Design review of a minibinder against Lactococcus arsenate reductase

The site on Lactococcus arsenate reductase poses a problem of mixed chemistry. Aromatic and aliphatic side chains lie among charges of both signs and exposed backbone groups, so a binder has to cover a greasy surface while offering partners to the polar atoms it takes away from water.

The target sequence is: MNMENITIYYKENSDACTKAMDWFEKNNITVNMKKIDTITHREIFQLIYLSGLDVSDILRKLHMYSFLEQKNKWKLNKLRFGESLSFLERHTELLELPIVLSNEKAVSGYNEEQLKSFLL

The starting design, a helical minibinder of 70 residues, is: MSELVEEYRRKIEEAEDPADAFDELLDEHPEAIQEIEEKAEEDPEFKETFQRLKEIYEKMKKTHRRLPAQ

The predicted pose of the binder on its target:
Amino acid sequence: MNMENITIYYKENSDACTKAMDWFEKNNITVNMKKIDTITHREIFQLIYLSGLDVSDILRKLHMYSFLEQKNKWKLNKLRFGESLSFLERHTELLELPIVLSNEKAVSGYNEEQLKSFLL
Amino acid sequence: MSELVEEYRRKIEEAEDPADAFDELLDEHPEAIQEIEEKAEEDPEFKETFQRLKEIYEKMKKTHRRLPAQ
């Protein structure tokens, strides 16, 4: 039996995070819950590496950015890959949530089709 | 050249920060990439890692080409 360790990085008062938690519960899949501010640049790398997304794909959509968040996004766009991961570790408010990670799979945001990969 | 290839093979495969190692490779020694890819054929695990890093970087190049004043 492959008991893959799955971690959900979340924040309070997020409908998308609640939907992801409910989805795993309905499917009887045990997950570890961690607040997003505990994520490290290594786990952000793991997200990108396993999902095949790039840095821009794991960010919140622009329409809801505050002025400060837009400035941080602009700084992020000037950084090299590794520097951008360290920057995101310090500015997790820019990340699309939830982030679902295991050793083999990663999902950015609530995406039921991609979450179905955890059923097998 | 082969010493350089082995240095980046170790940095990418064994380092705690493979993204930093790949950034350094692209900035400092882009001429070594082809030889690294040839050596990667001998190590399937490294080949997979290197190819995924290349794919990520190519996507980021498209993102980083956006005009800054938009």
């Amino acid at each position: 039996m492959n008991m893959e360790n799955i971690t959900i990085y979340y924040k309070e008062n997020s409908d998308a995070c609640t939907k992801a938690m409910d989805w795993f519960e309905k499917n009887n899949i045990t997950v570890n819950m961690k607040k997003i501010d505990t994520i490290t640049h290594r786990e952000i790398f793991q997200l990108i590496y396993l999902s095949g997304l790039d840095v821009s794909d794991i960010l919140r959509k622009l329409h809801m950015y505050s002025f400060l968040e837009q400035k941080n996004k602009w700084k992020l766009n000037k950084l090299r890959f590794g520097e951008s991961l360290s920057f995101l570790e310090r500015h997790t408010e820019l990340l699309e949530l939830p982030i679902v990670l295991s050793n083999e799979k990663a999902v950015s945001g609530y995406n039921e089709e991609q979450l179905k990969s955890f059923l097998l | 050249m082969s010493e350089l290839v082995e240095e980046y093979r170790r940095k990418i495969e064994e380092a705690e920060d493979p993204a930093d190692a790949f950034d350094e490779l692209l900035d400092e020694h882009p001429e070594a990439i082809q030889e690294i890819e040839e050596k990667a054929e001998e190590d399937p695990e490294f080949k997979e890692t290197f190819q995924r890093l290349k794919e990520i970087y190519e996507k980021m190049k498209k993102t980083h080409r956006r005009l800054p004043a938009q």

All structures and outcomes here come from a predictive model rather than from measurement, and real binding may differ. Each step is made on the running best and compared with it. Binder residues are given by position, while a letter joined to a number, such as F45, always means a target residue.

The first step combines E to I at position 16, D to E at position 20 and E to K at position 48. The loop glutamate at 16 forms a salt bridge with R42, while position 20 only grazes G82 and E83, and position 48 grazes Y49. In a word, the predicted result is worse. The isoleucine still lies against R42 and hydrogen bonds to it through the backbone, but the charge pair is gone, and the other two side chains remain marginal. Losing the salt bridge is a plausible cost, though the three replacements cannot be separated here.

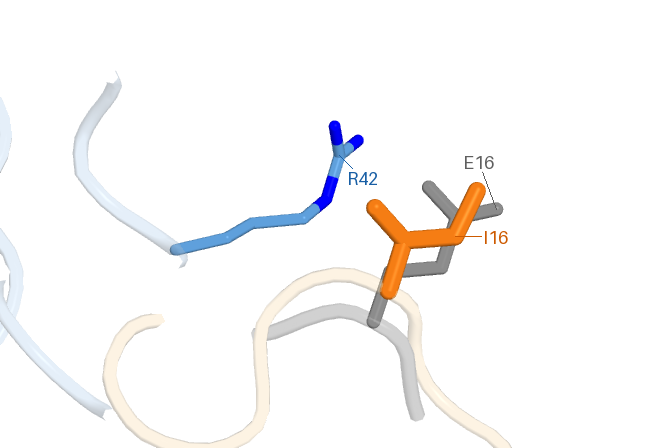
E to I at position 16 beside R42, with the old side chain in gray, the new one in orange and the target in blue. Throughout, dashed lines are the polar contacts of just the one model drawn; some don't hold up in repeat predictions, and the text doesn't count them.

The next step takes D to E at position 20 alone, lengthening the helix 2 aspartate that skims G82 and E83. The model has this binder holding the target less well. The glutamate makes no firmer contact, and position 16 loses its salt bridge to R42. In this setting the extra length seems to disturb a neighbour without finding a partner of its own.

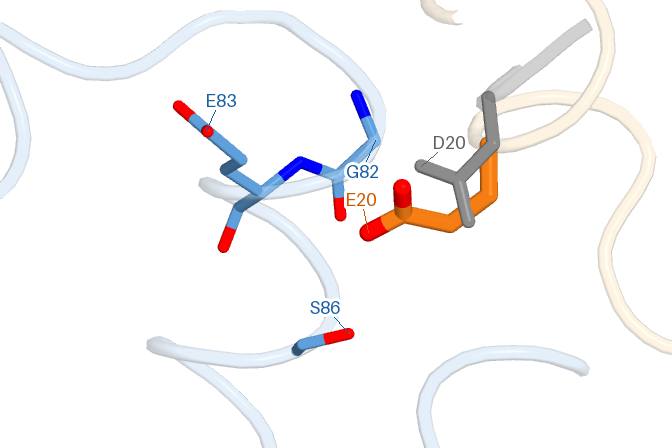
D to E at position 20, with target residues G82, E83 and S86.

D to E at position 20 is then paired with K to R at position 59, where the helix 4 lysine hydrogen bonds to the G52 backbone and rests against D54. Given this pair, the variant is expected to fall short of the running best. Arginine merely repeats the lysine's contacts, while the R42 salt bridge and the hydrogen bond from position 17 to H41 disappear. Nothing appears to offset those losses.

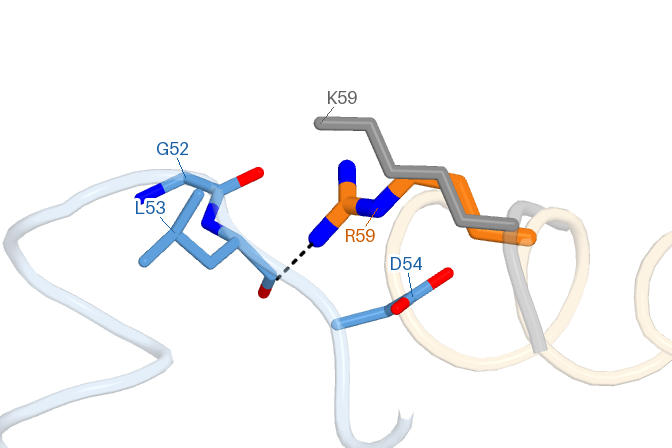
K to R at position 59, with target residues G52, L53 and D54.

Consider I to L at position 56, a helix 4 residue seated against I48 and F81. Relative to the running best, predicted affinity is lowered. Leucine touches the same residues, so the contacts do not explain the result, although the branching of isoleucine may fit this surface more closely.

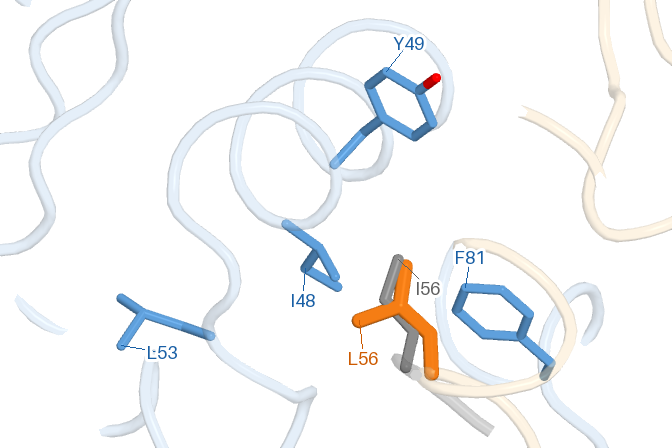
I to L at position 56, with target residues I48, Y49, L53 and F81.

Next is L to N at position 53, whose leucine lies against the ring of F45. The modelled complex binds far less tightly than the running best. The variant cannot be placed reliably on the target, so there are no new contacts to read. A small polar amide is probably a poor substitute for hydrocarbon against this ring.

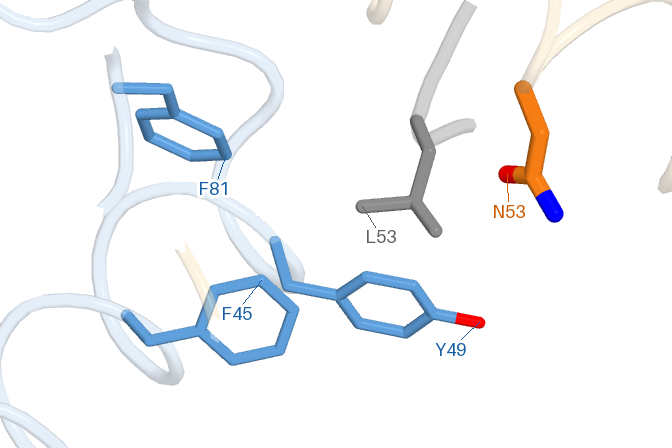
L to N at position 53, with the variant overlaid on the earlier design's pose near F45, Y49 and F81.

The following step joins D to N at position 17 with R to Q at position 52. The loop aspartate hydrogen bonds to H41, and the helix 4 arginine leans on Y49 and bonds to its backbone. Introduced together, they are a predicted improvement for binding. The pose shifts, and the asparagine sits against H41 while hydrogen bonding to S86 and the G82 backbone. The glutamine covers F45 as well as Y49, and position 56 gains contact with F45 as positions 18 and 19 lose it. An amide can both donate and accept hydrogen bonds, which may suit the loop's surroundings, but neither replacement is isolated. Both are carried forward.

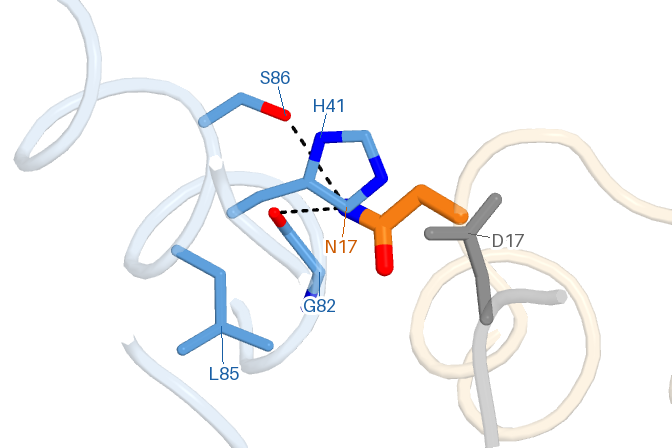
D to N at position 17, with target residues H41, G82, L85 and S86.

On this new running best come Q to F at position 52 and A to F at position 69. The glutamine touches F45 and Y49, whereas the alanine, in the tail, has no lasting partner. The short verdict of the prediction is much worse. The ring at 52 reaches F45, I48, Y49 and F81, but the pose moves and the loop at 16 and 17 loses its hydrogen bonds to H41, G82 and S86. Position 69 stays unengaged. The added bulk may lever the binder off its polar anchors.

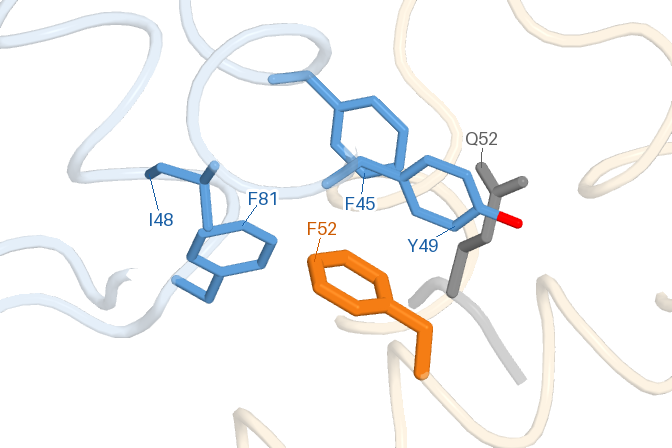
Q to F at position 52, with target residues F45, I48, Y49 and F81.

A to L at position 15 alters a loop residue whose backbone hydrogen bonds to R42. This replacement is computed to make the binder bind far worse. The pose shifts and the leucine finds no stable contact, suggesting that a large side chain upsets the way this loop is presented.

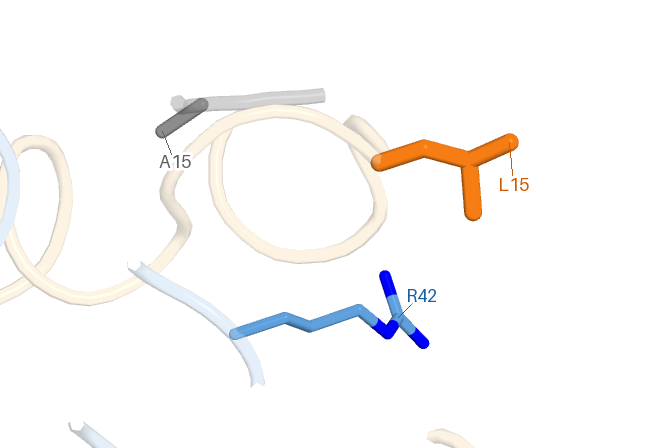
A to L at position 15 near R42, with the old binder overlaid on the new pose.

Another step makes Q to R at position 52, K to R at position 59 and H to R at position 64. The glutamine covers F45 and Y49, and the lysine bonds to the backbone of G52 and L53. The loop histidine touches N77 and hydrogen bonds to S84 and the backbone of L76 and L79. With these replacements, the variant is expected to fall well short of the running best. Position 52 keeps only Y49, position 59 keeps only G52, and position 64 bonds only to the N77 backbone. Positions 27 and 63 gain contacts with R80 and D54 respectively, but apparently too little to compensate, and no single arginine can be blamed.

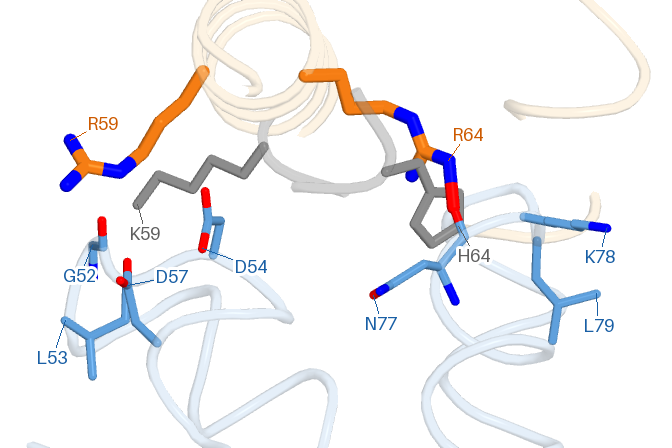
K to R at position 59 and H to R at position 64, with target residues including G52, L53, D54, N77 and L79.

Take K to L at position 62, where the helix 4 lysine forms a salt bridge with D54. Computed affinity drops relative to the running best. Leucine has no steady hold on the target, and the lost charge pair is the likely reason.

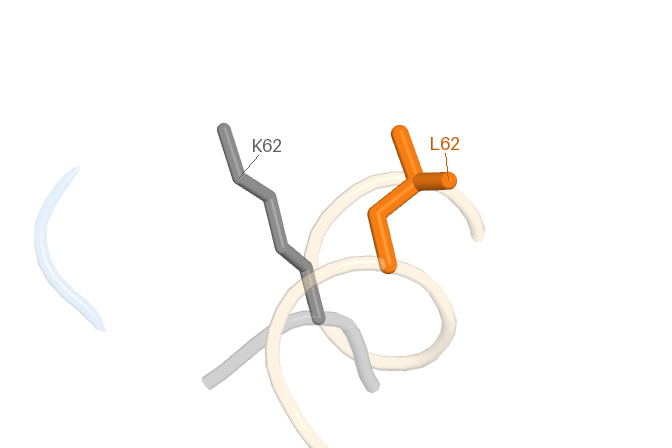
K to L at position 62, with the old binder overlaid on the new pose and no target residue near enough to draw.

The next step combines K to R at position 59, T to R at position 63 and H to R at position 64. Beforehand, the lysine bonds to G52 and L53, the threonine rests on V55, and the histidine engages L76, N77, L79 and S84. The resulting complex is predicted to bind more tightly than the running best. The arginine at 59 hydrogen bonds to the backbone of I48 and Y49 and lies along Y49 and G52. The one at 63 touches D54 and forms a salt bridge with D57, while the one at 64 makes no regular contact. Arginine is well suited to backbone carbonyls and carboxylates, which probably outweighs the loss of the histidine's bonds. The gain belongs to the set, and all three are carried forward.

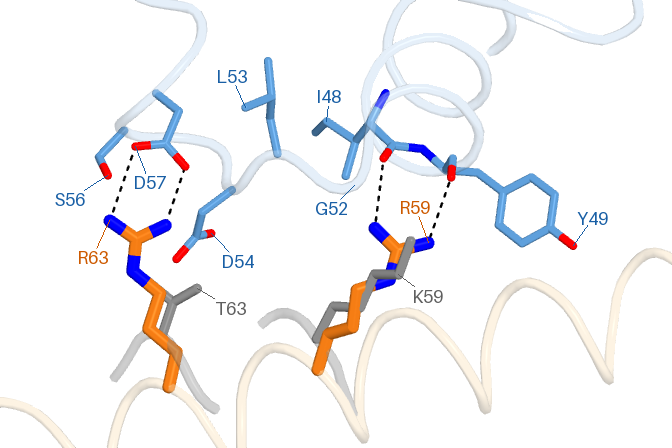
K to R at position 59 and T to R at position 63, with the old binder overlaid on the new pose near I48, Y49, G52, D54 and D57.

D to Q at position 20 then comes with L to K at position 53. The aspartate now sits against G82 and bonds to the E83 backbone, and the leucine still meets F45. In this binder, the pair is a large predicted setback. No dependable bound arrangement emerges. The resemblance to the asparagine variant suggests that position 53 tolerates polarity poorly, though the glutamine may contribute.

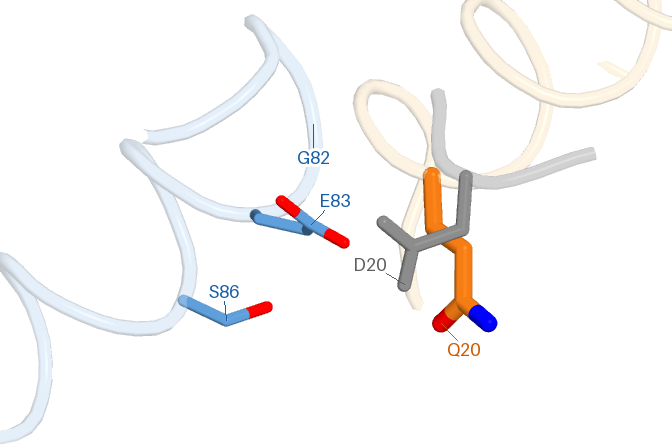
D to Q at position 20, with target residues G82, E83 and S86.

D to E at position 20 now returns alone, replacing the aspartate that contacts G82 and the E83 backbone. Summed up in a word, the prediction is better. Glutamate lies against both residues and reaches S86 with a hydrogen bond. The aspartate at position 23 gains a salt bridge with R80 and a bond to the E83 backbone, despite approaching that residue's like charge. The same replacement is unfavorable in the starting design, so the intervening changes have probably brought S86 within its reach. It is carried forward.

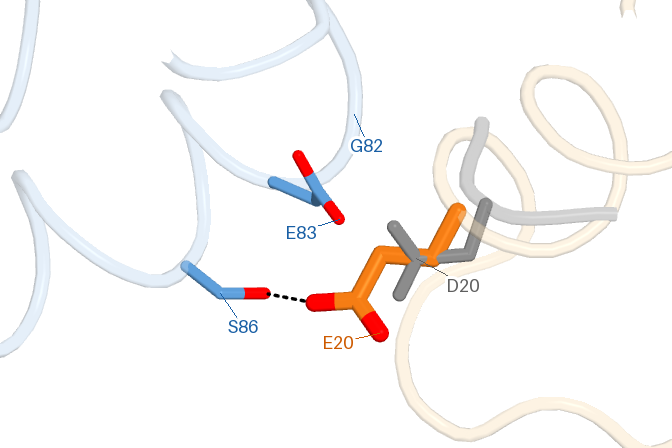
D to E at position 20, shown beside G82, E83 and S86.

The next combination is A to P at position 19, R to E at position 59 and R to T at position 63. The helix 2 alanine touches F81, the arginine at 59 bonds to the backbone of I48 and Y49, and the one at 63 pairs with D57. Together the replacements make modelled binding far worse. In a shifted pose, proline meets F45, F81 and L85, but positions 59 and 63 let go and position 23 loses its R80 salt bridge. Glutamate cannot donate to backbone carbonyls as arginine does, so the release of helix 4 is a likely, though not isolated, cause.

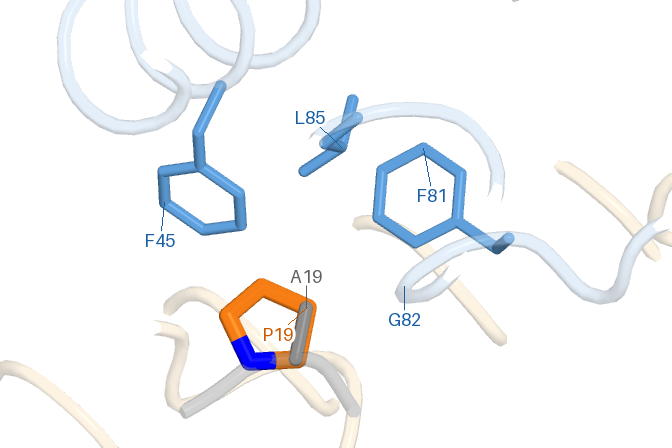
A to P at position 19, with target residues F45, F81, G82 and L85.

E to D at position 20 is tried with D to N at position 23. The glutamate touches G82 and E83 and bonds to S86, while the aspartate pairs with R80 and bonds to the backbone of G82 and E83. This variant is expected to trail the running best by a wide margin. The shorter acid keeps G82 and E83 but loses S86, the asparagine only rests against R80, and position 56 leaves I48. Reach at 20 and charge at 23 may both matter.

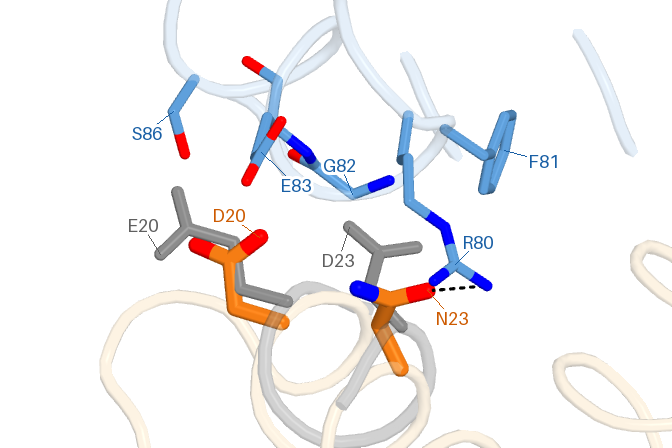
D to N at position 23 and E to D at position 20, with target residues R80, F81, G82, E83 and S86.

Consider A to L at position 15 with Q to R at position 52. The alanine by now has no consistent target contact, and the glutamine lies on F45 and Y49. Predicted affinity is sharply lowered. Leucine stays off the target and arginine touches the same two rings, so the contacts offer no explanation.

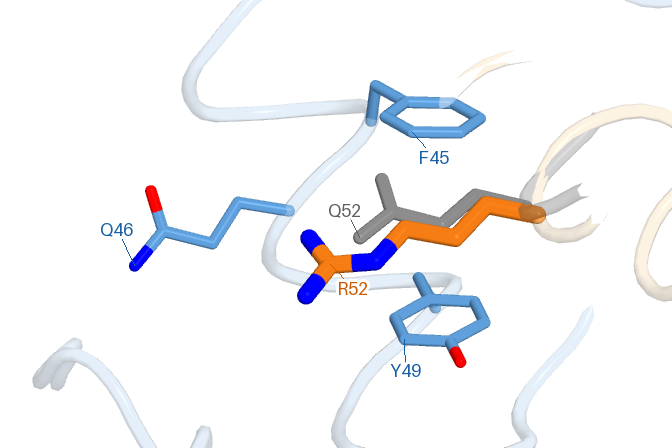
Q to R at position 52, with target residues F45, Q46 and Y49.

A to L at position 15 is then made alone, on the same unengaged alanine. The computed complex is much less tight than that of the running best. Leucine again makes no lasting contact, yet it is enough to cause a large loss. An effect on the binder's own loop shape is plausible, but the contacts do not show one.

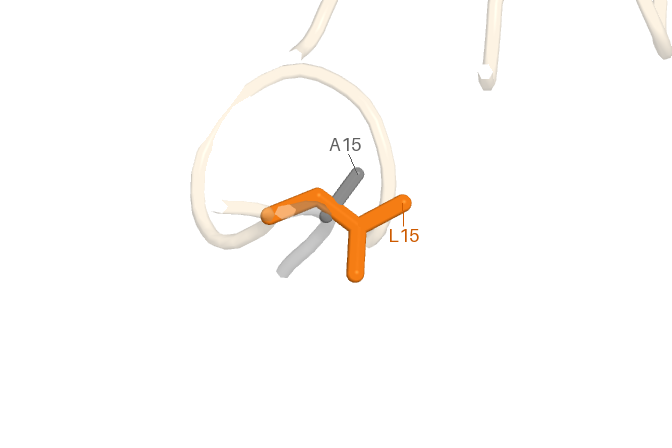
A to L at position 15, with no target residue near enough to draw.

N to G at position 17 removes the side chain that rests on H41 and hydrogen bonds to G82 and S86. For predicted binding, this is a major setback. Glycine only brushes H41, and position 16 loses its backbone bond to that residue, although positions 18 and 19 pick up contacts with it. The missing amide and a more flexible loop probably both contribute.

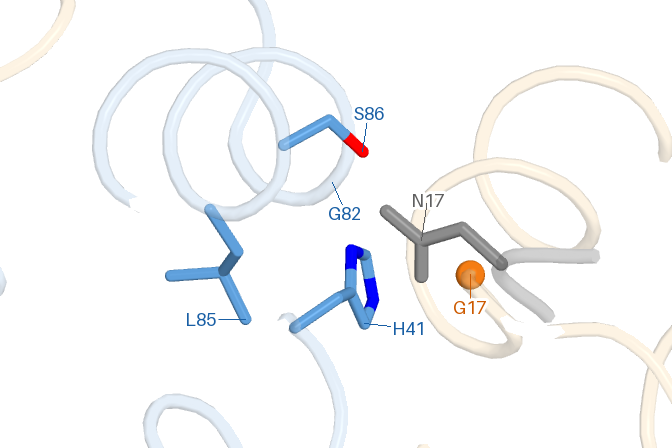
N to G at position 17, with target residues H41, G82, L85 and S86.

The best design overall carries D to N at position 17, D to E at position 20, R to Q at position 52, K to R at position 59, T to R at position 63 and H to R at position 64. It is predicted to bind far better than the start, and its interface is modelled with confidence.

Its sequence is: MSELVEEYRRKIEEAENPAEAFDELLDEHPEAIQEIEEKAEEDPEFKETFQQLKEIYERMKKRRRRLPAQ

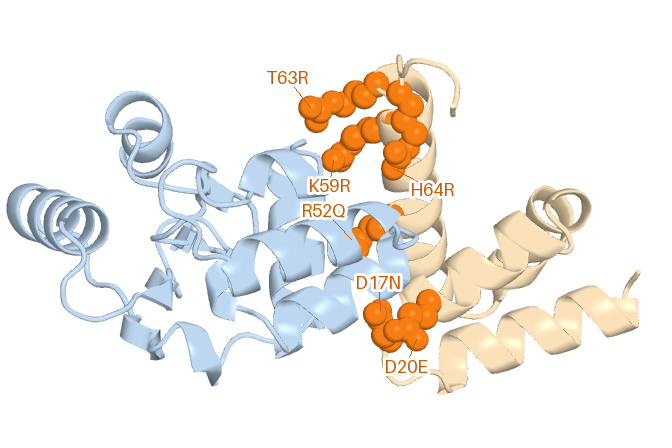
The whole final complex, with the target in pale blue, the binder in pale orange and the side chains that differ from the start as orange spheres.

The predictions favor a closely fitted, mostly nonpolar centre over F45, I48, Y49 and F81. Leucine at position 53 and isoleucine at 56 carry it, accompanied by alanine at 19, glutamine at 52 and methionine at 60. On one flank they favor glutamate at 16 for R42, asparagine at 17 for H41, G82 and S86, and aspartates at 23 and 27 for R80. Glutamate at 20 helps where the pose lets it reach S86. On the other flank, glutamate at 55 meets Y49, and the favored residues beyond it are basic: arginine at 59 for the backbone of I48 and Y49, arginine at 63 for D57, and lysine rather than leucine at 62.

The predictions argue against polar residues at position 53, leucine at 15 or 56, and glycine at 17. They also disfavor phenylalanine or arginine at 52, a neutral residue at 23 and an acid at 59, although these are tested only in combination. Extra hydrophobic contact is not predicted to pay when it comes with the loss of the hydrogen bonds and charge pairs around the rim.